The target was a carboxypeptidase regulatory-like domain-containing protein from a Gammaproteobacteria bacterium.

Target sequence: MRSITLLTLCLLFNPAWAGCRAFDINMKSIDGRFVDQCTTKQCFHFEGEAVLSNDCANPVGIKIKITAYDENGALIASNTAWPAGTTNIPPGDYAFSLSQWLPYNPEIKTFALKPVDVEHWREQDL

Starting minibinder sequence: QPRRYYLRVRGNVTLDQLLAVLRDFDGNDIDDDVEVESFPDGFTIEIPPLSPALTADDDDDDRRFRRRIRRLIRRIKRKYPGVKVRVFYKQ

Computed backbone of the complex, before any changes:
């Protein structure tokens, strides 16, 4: 009897609205580093990869905030980006590059990524 | 529920060049909070609110909006041939 009631309540929600918010997006791994020395023109740049999980039921656009801090924990840079641009990310894991969202700054010691927005992208027919 | 629209632009054009076209097209004051994102082959730029008429009525506003956007895209492609432009929205 109690299990049937719980299933009925779940069916009353639209999964795209009720179950898809920024906290339903999880950062699974972050492997970012600042490259200080190399032999190319990109010698002093941020590079890395991150994996997020879309734990929503439907494909959605996901906006990520990246923040950078100095050795004292002071905020020195931030940016936001849609890792898949105007493309909806399907449920499950999605890997993306970090190299274009944070400019070089030698004071940067730590980074954080946080999902901050979930939207549904559509193309406008023209 | 108002839609927010974005141009996805691919090709040999800079953000400054495209912003100049947008300013000239609508006579808009450039809004510093216009959302922009860069990619290796192009960028996405939020289309600022073009006029109050775009938010008035459904059918006539939709047709005027589409015509206005087609004119903007035509102007972009005339000034920067070979550039590809697609329009997206979110709610």
């Amino acid at each position: 009897m109690r299990s049937i009631t719980l299933l009925t309540l779940c069916l009353l929600f639209n999964p795209a609205w009720a179950g898809c918010r920024a906290f339903d997006i999880n950062m699974k791994s972050i492997d970012g580093r600042f490259v200080d020395q190399c032999t190319t023109k990109q010698c002093f740049h941020f590079e890395g990869e991150a994996v997020l999980s879309n734990d929503c039921a439907n494909p959605v656009g996901i906006k990520i905030k990246i923040t950078a801090y100095d050795e004292n924990g002071a905020l020195i840079a931030s940016n936001t980006a849609w890792p898949a641009g105007t493309t909806n990310i399907p449920p499950g894991d999605y890997a993306f590059s970090l190299s274009q969202w944070l400019p070089y700054n030698p004071e940067i010691k730590t980074f954080a990524l946080k999902p901050v927005d979930v939207e549904h992208w559509r193309e406008q027919d023209l | 529920q108002p839609r927010r629209y974005y141009l996805r632009v691919r090709g040999n054009v800079t953000l400054d060049q495209l912003l100049a076209v947008l300013r000239d097209f609508d006579g808009n004051d450039i809004d510093d909070d216009v959302e922009v994102e860069s990619f290796p082959d192009g960028f996405t730029i939020e289309i600022p609110p073009l006029s109050p008429a775009l938010t008035a009525d459904d059918d006539d506003d939709d047709r005027r909006f589409r015509r206005r956007i087609r004119r903007l895209i035509r102007r972009i492609k005339r000034k920067y041939p070979g550039v590809k432009v697609r329009v997206f929205y979110k709610q």

Every structure and binding effect described here was predicted by computer, not measured in a laboratory.

## Round 1: Y5H

We began in the binder's first strand with Y5H, replacing a tyrosine that rested against the target's Gln124. Predicted binding was about the same. Histidine kept that contact and added a hydrogen bond to the glutamine, while the binder's Gln91 gained a backbone hydrogen bond with the target's His120. Extra bonds may bring little when they merely replace bonds to water. The starting design remained the template, the best so far and the basis for the next round.

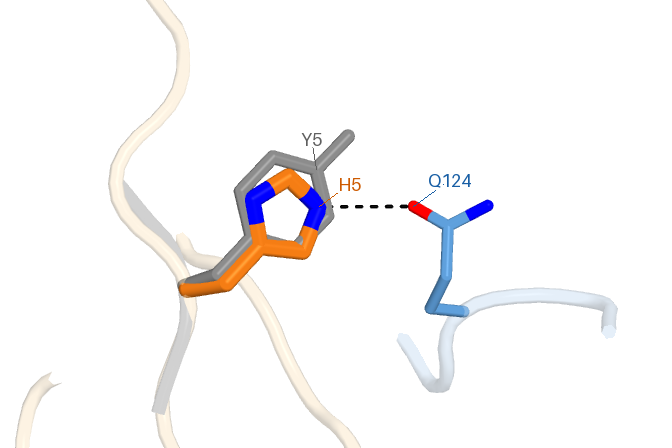
Y5H beside the target's Gln124, with the old side chain in gray, the new one in orange and target residues in blue. Here and below, any dashes link polar atoms that lie close in one sampled model; the text goes by what most predictions agree on, which may be fewer bonds.

## Round 2: R86I, V87Y, F88M

Next came three neighbors in the binder's fourth strand: R86I, V87Y and F88M. Arg86 had formed a salt bridge with the target's Glu123. Val87 had paired backbones with the target's Gln124 and touched Leu126, and Phe88 had lain against the target's Thr86, Trp121, Arg122 and Glu123.

This variant was predicted to bind far more weakly and was dropped. It could not be placed reliably on the target, so we had no new contacts to read. The strand probably mattered, but no single substitution could be blamed.

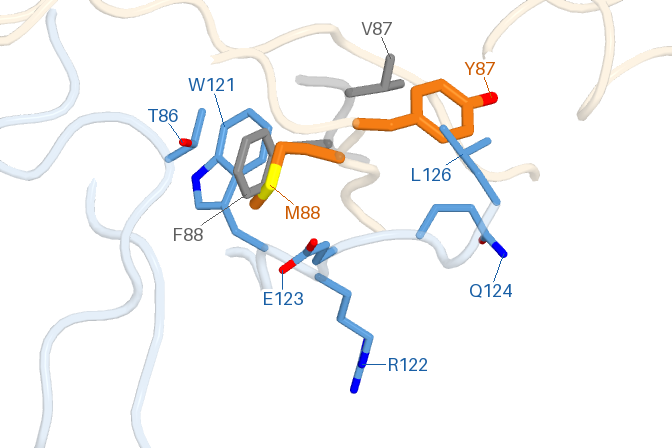
F88M and V87Y with the target's Thr86, Trp121 through Gln124, and Leu126.

## Round 3: E37L

In the binder's second strand, Glu37 touched the target's Ala81 and Trp82 and hydrogen-bonded to the Trp82 backbone. With E37L, the predicted effect was neutral. Leucine lost the bond but settled against the target's Trp82 and Gly85, so nonpolar contact may have made up the difference. The template stayed.

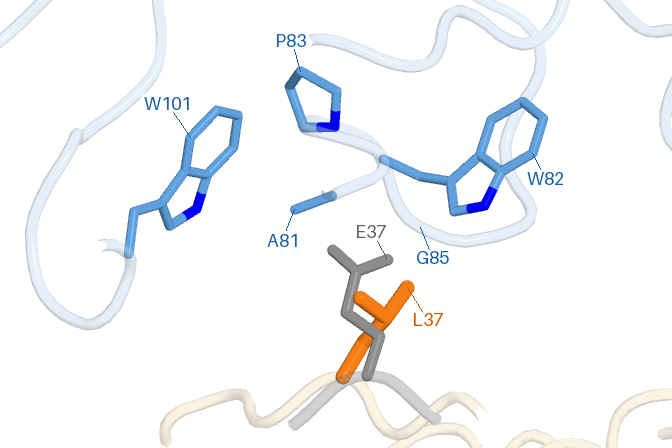
E37L among the target's Ala81, Trp82, Pro83, Gly85 and Trp101.

## Round 4: R3N, R8F, K90Q

R3N, R8F and K90Q altered both ends of the binder. Arg3, in a loop, had only grazed the target's Gln124. Arg8, in the first strand, had hydrogen-bonded to the target's Thr86, and Lys90, in the fourth, had leaned on its Trp82, Glu119 and Trp121.

The predicted effect was strongly negative, with no trustworthy bound structure. Phenylalanine could not have supplied the arginine's hydrogen bond, which was one possible cause among several. None of the three was kept.

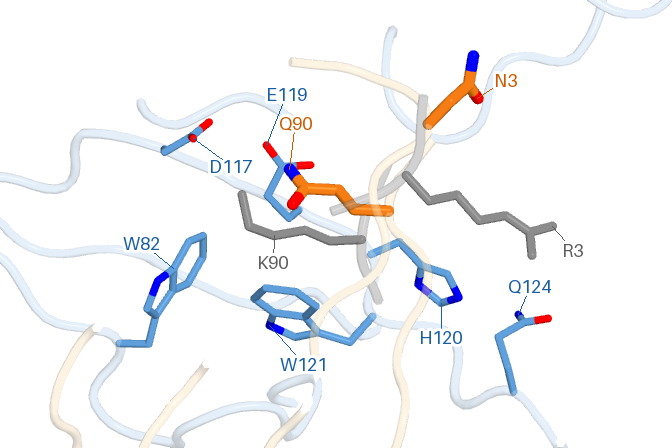
K90Q and R3N near the target's Trp82, Glu119, Trp121 and Gln124.

## Round 5: R8M, F88Y, Q91S

Here R8M replaced the arginine bonded to the target's Thr86, and F88Y added a hydroxyl to the ring lying between the target's Thr86 and Trp121 through Glu123. Q91S shortened the binder's last residue, which had brushed the target's Glu119, His120 and Arg122.

Together they were predicted to bind more weakly, and we kept the template. Met8 hardly reached the threonine, Tyr88 lost the target's Trp121, and Ser91 only skimmed Glu119. Either the missing hydrogen bond or the missing aromatic contact could have been responsible.

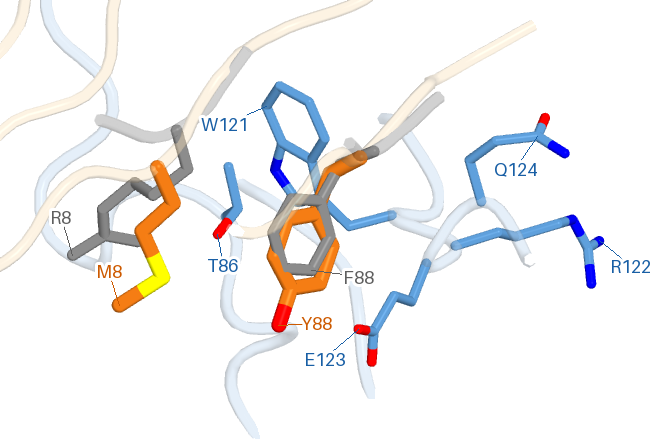
F88Y and R8M with the target's Thr86 and Trp121 through Gln124.

## Round 6: V87P

V87P changed the fourth-strand valine that paired with the target's Gln124 backbone and touched both Gln124 and Leu126. The predicted effect was negative, so valine stayed. A backbone bond to Gln124 survived, but the target's Leu126 lost contact with both this position and the binder's Ile69. The binder's Phe39 did gain the target's Ala84. Proline fits poorly in most strands and may have distorted this one.

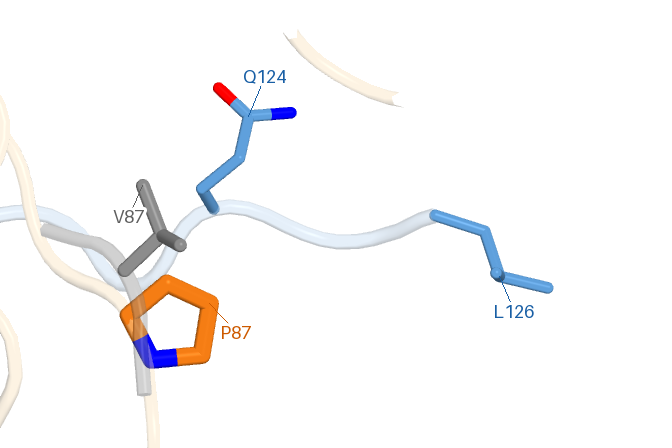
V87P beside the target's Gln124 and Leu126.

## Round 7: K90T

K90T shortened the binder's lysine that lay along the target's Trp82, Glu119 and Trp121. This design was predicted to bind more tightly, and it became the template.

Threonine gave up Trp82, retained the other contacts and hydrogen-bonded to Glu119. The gain came even though the binder's Arg4 now sat near the target's similarly charged Lys63. Lysine had made no salt bridge with the glutamate, so an uncharged, strand-friendly residue plausibly suited this tryptophan-lined spot better.

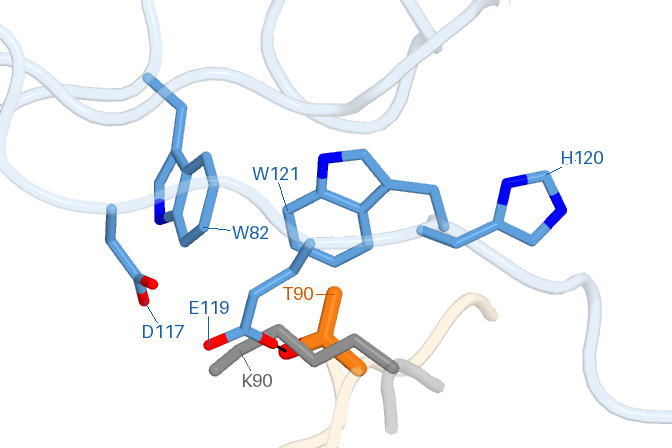
K90T with the target's Trp82, Asp117, Glu119, His120 and Trp121.

## Round 8: V36M, R70Y, Y89D

We then saw V36M, R70Y and Y89D together. The binder's Val36, in the second strand, had grazed the target's Gln100 and Trp101, and Arg70, in the second helix, had grazed its Leu126. Tyr89, in the fourth strand, had paired backbones with the target's Arg122 and covered Arg122 through Gln124.

Much weaker binding was predicted, and the set was discarded. Yet Asp89 kept the backbone pairing and added a salt bridge to Arg122 and a hydrogen bond to Gln124, while Tyr70 rested on Leu126. Met36 made no lasting contact, and bonds to the target's Trp82 were rearranged or lost. The contacts did not readily explain so large a drop.

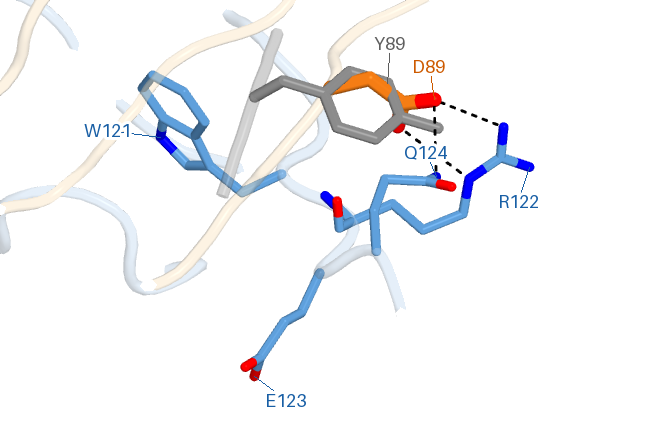
Y89D against the target's Trp121, Arg122, Glu123 and Gln124.

## Round 9: F88E

F88E put an acid in place of the binder's ring that touched the target's Thr86, Trp121, Arg122 and Glu123. The predicted effect was strongly negative, and phenylalanine was retained.

Glutamate hydrogen-bonded to Thr86 but lost Trp121 and Glu123, and the binder's Arg8 lost a bond to that same threonine. This substitution stood alone, so the inference was firmer: the site seemed to need nonpolar bulk, and a negative charge near the target's Glu123 probably made matters worse.

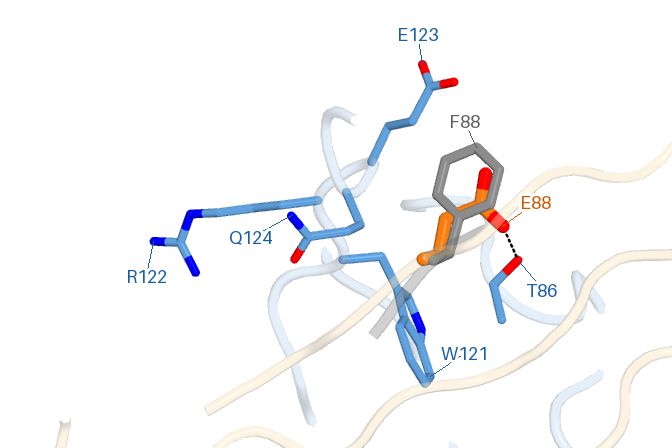
F88E with the target's Thr86 and Trp121 through Gln124.

## Round 10: Q91R

At the binder's tip, Q91R replaced a glutamine that only skimmed the target's Glu119. No real change in binding was predicted. Arginine was just as loosely engaged and formed no salt bridge, perhaps because the chain end was too mobile. The template was unchanged.

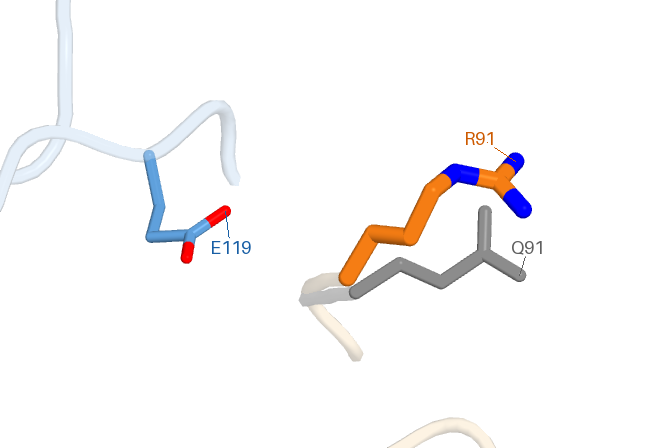
Q91R near the target's Glu119.

## Round 11: R8L, F39R, V87I

R8L, F39R and V87I involved three binder strands. In this template, Arg8 hydrogen-bonded to the target's Thr86 and Thr87, Phe39 covered its Ala84 and Gly85, and Val87 met its Gln124 and Leu126.

The trio was predicted to bind more weakly and was set aside. Leu8 and Arg39 made only glancing contacts, Ile87 lost Leu126, and the binder's Ser38 lost its backbone bond to the target's Gln100. Weakening the hold on the target's loop from Ala84 to Thr87 was a plausible contributor.

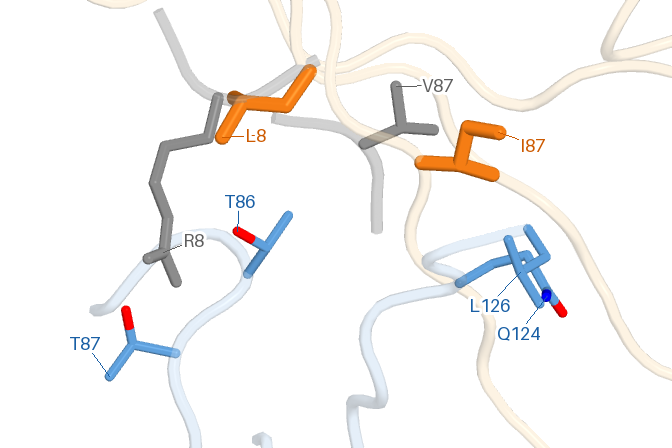
V87I and R8L with the target's Thr86, Thr87, Gln124 and Leu126.

## Round 12: D62E, T90Y, Q91N

D62E changed a residue in the binder's second helix with no stable target contact. It came with T90Y, at the threonine that bonded to the target's Glu119 and touched Trp121, and Q91N, at the tip that brushed Glu119. The predicted effect was positive, and all three entered the template.

Tyr90 gave up the hydrogen bond but spanned the target's Trp82, Glu119 and Trp121. Glu62 stayed clear and Asn91 remained marginal. Elsewhere, the binder's Arg3 and Arg66 engaged the target's Gln124, Arg70 met Leu126, and Arg4 no longer crowded Lys63. A ring beside the tryptophans was an appealing explanation, but its contribution was never isolated.

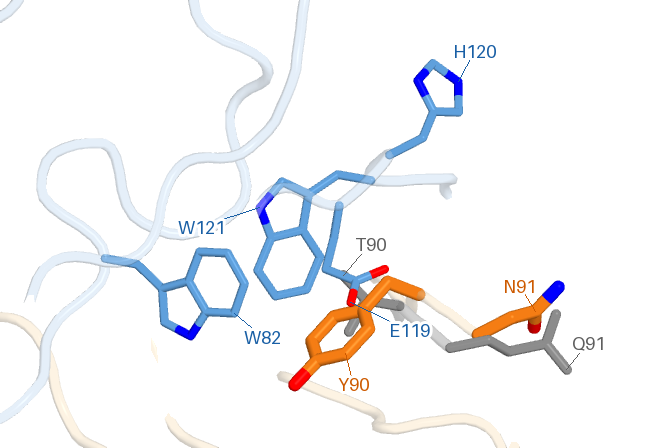
T90Y and Q91N with the target's Trp82, Glu119, His120 and Trp121.

## Round 13: I69L

In the binder's second helix, Ile69 rested on the target's Leu126. The I69L variant was predicted to bind about as tightly as the template and was not adopted. Leucine kept the contact, suggesting that either nonpolar shape served. The binder's Thr44 reached the target's Thr86, while some contacts with its Gln124 and Leu126 faded, including Val87's with Leu126.

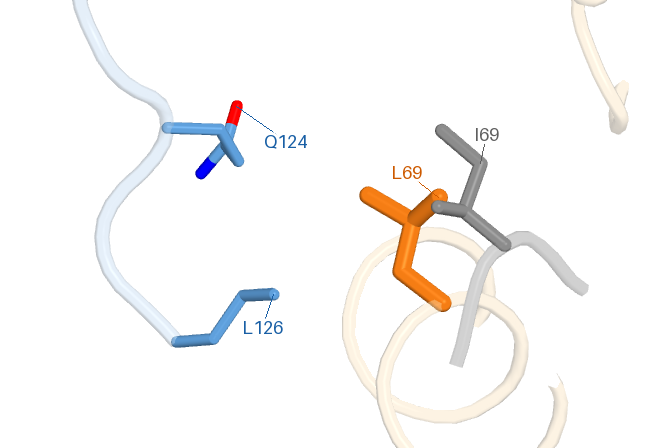
I69L beside the target's Gln124 and Leu126.

## Round 14: R8G, R66E, F88L

R8G removed the binder side chain bonded to the target's Thr86 and Thr87. R66E reversed the charge of a helix residue lying on the target's Gln124 and Leu126, and F88L shrank the one touching its Thr86 and Trp121 through Glu123.

The combination was predicted to bind far more weakly, so the template stood. Gly8 lost touch with the target, Glu66 kept only Leu126, and Leu88 lost Arg122. Glycine may also have loosened the first strand, though these costs could not be separated.

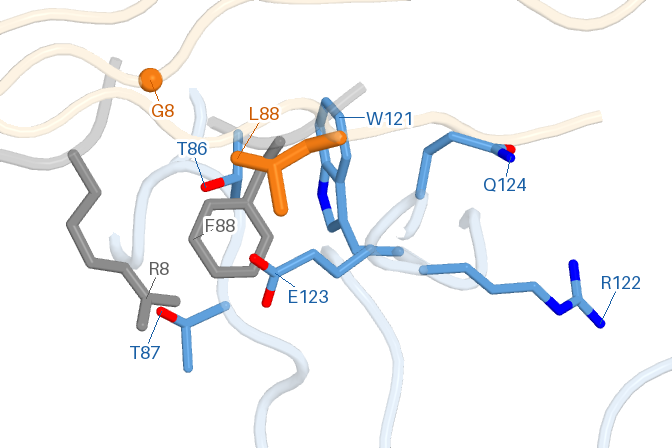
F88L and R8G with the target's Thr86, Thr87 and Trp121 through Gln124.

## Round 15: E35K, F88M, Y90I

E35K reversed the charge of a binder loop residue that had a salt bridge with the target's Lys63 and a hydrogen bond to Trp82. F88M and Y90I replaced the rings touching, respectively, the target's Thr86 and Trp121 through Glu123, and its Trp82, Glu119 and Trp121.

The net predicted effect was neutral, and none was carried forward. Lys35 lost both bonds and merely grazed the target's Asn79 and Thr80, while Met88 and Ile90 preserved their predecessors' contacts. Nonpolar bulk apparently could stand in for the rings. The salt bridge was either dispensable or offset, perhaps by the binder's Glu37 and Phe39 engaging the target's Trp101.

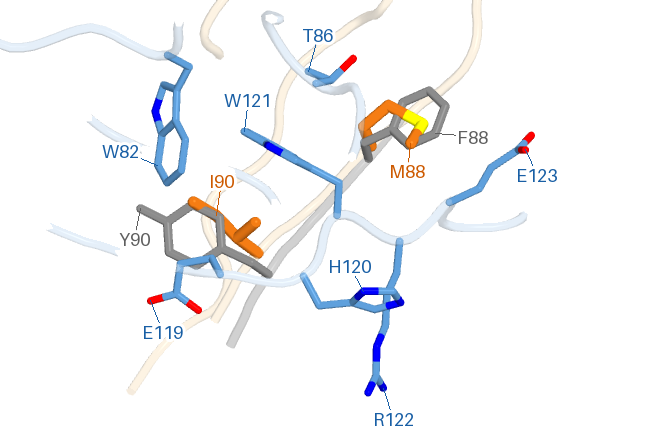
F88M and Y90I with the target's Trp82, Thr86 and Glu119 through Glu123.

## Round 16: Y89W

Y89W enlarged the binder's ring that covered the target's Arg122 through Gln124, at a position paired with the Arg122 backbone. Predicted binding hardly moved, and tyrosine stayed. Tryptophan kept the pairing but lost Glu123. The binder's Arg3, Tyr5 and Arg66 let go of the target's Gln124, while Glu37 gained its Ala81 and Trp101, so the changes may have balanced out.

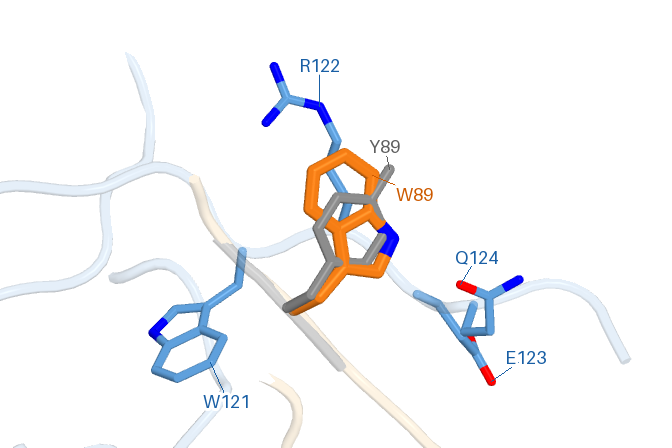
Y89W against the target's Trp121, Arg122, Glu123 and Gln124.

## The final design

The best design was the template from round 12, which differed from the start by D62E, K90Y (by way of threonine) and Q91N. It was predicted to bind more tightly than the starting design, with a confidently modelled interface.

Final sequence: QPRRYYLRVRGNVTLDQLLAVLRDFDGNDIDDDVEVESFPDGFTIEIPPLSPALTADDDDDERRFRRRIRRLIRRIKRKYPGVKVRVFYYN

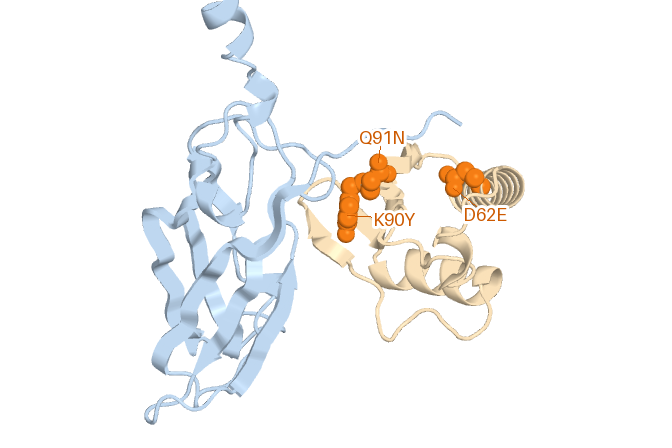
The whole final complex, with the target in pale blue, the binder in pale orange and side chains differing from the start as orange spheres.

## What the target wanted

The predictions favored a binder whose fourth strand paired, through Val87 and Tyr89, with the backbone of the target's Gln124 and Arg122. Along that strand, they favored valine at 87, phenylalanine or possibly methionine at 88, and a ring at 89. At 90 they favored an uncharged residue able to lie against the target's Trp121: threonine improved on lysine, and tyrosine featured in the best design.

Around this core, the binder's Arg8 bonded to the target's Thr86 and Thr87. Every variant lacking it was predicted to bind more weakly, though each carried other substitutions. The binder's Phe39 covered the target's Ala84 and Gly85, and isoleucine or leucine at 69 served against Leu126. Binder positions 5, 37 and 91 tolerated the replacements tried singly.

The predictions argued most clearly against proline at binder position 87 and an acid at 88. They also gave little reason to trade a broad nonpolar contact for a hydrogen bond or salt bridge alone.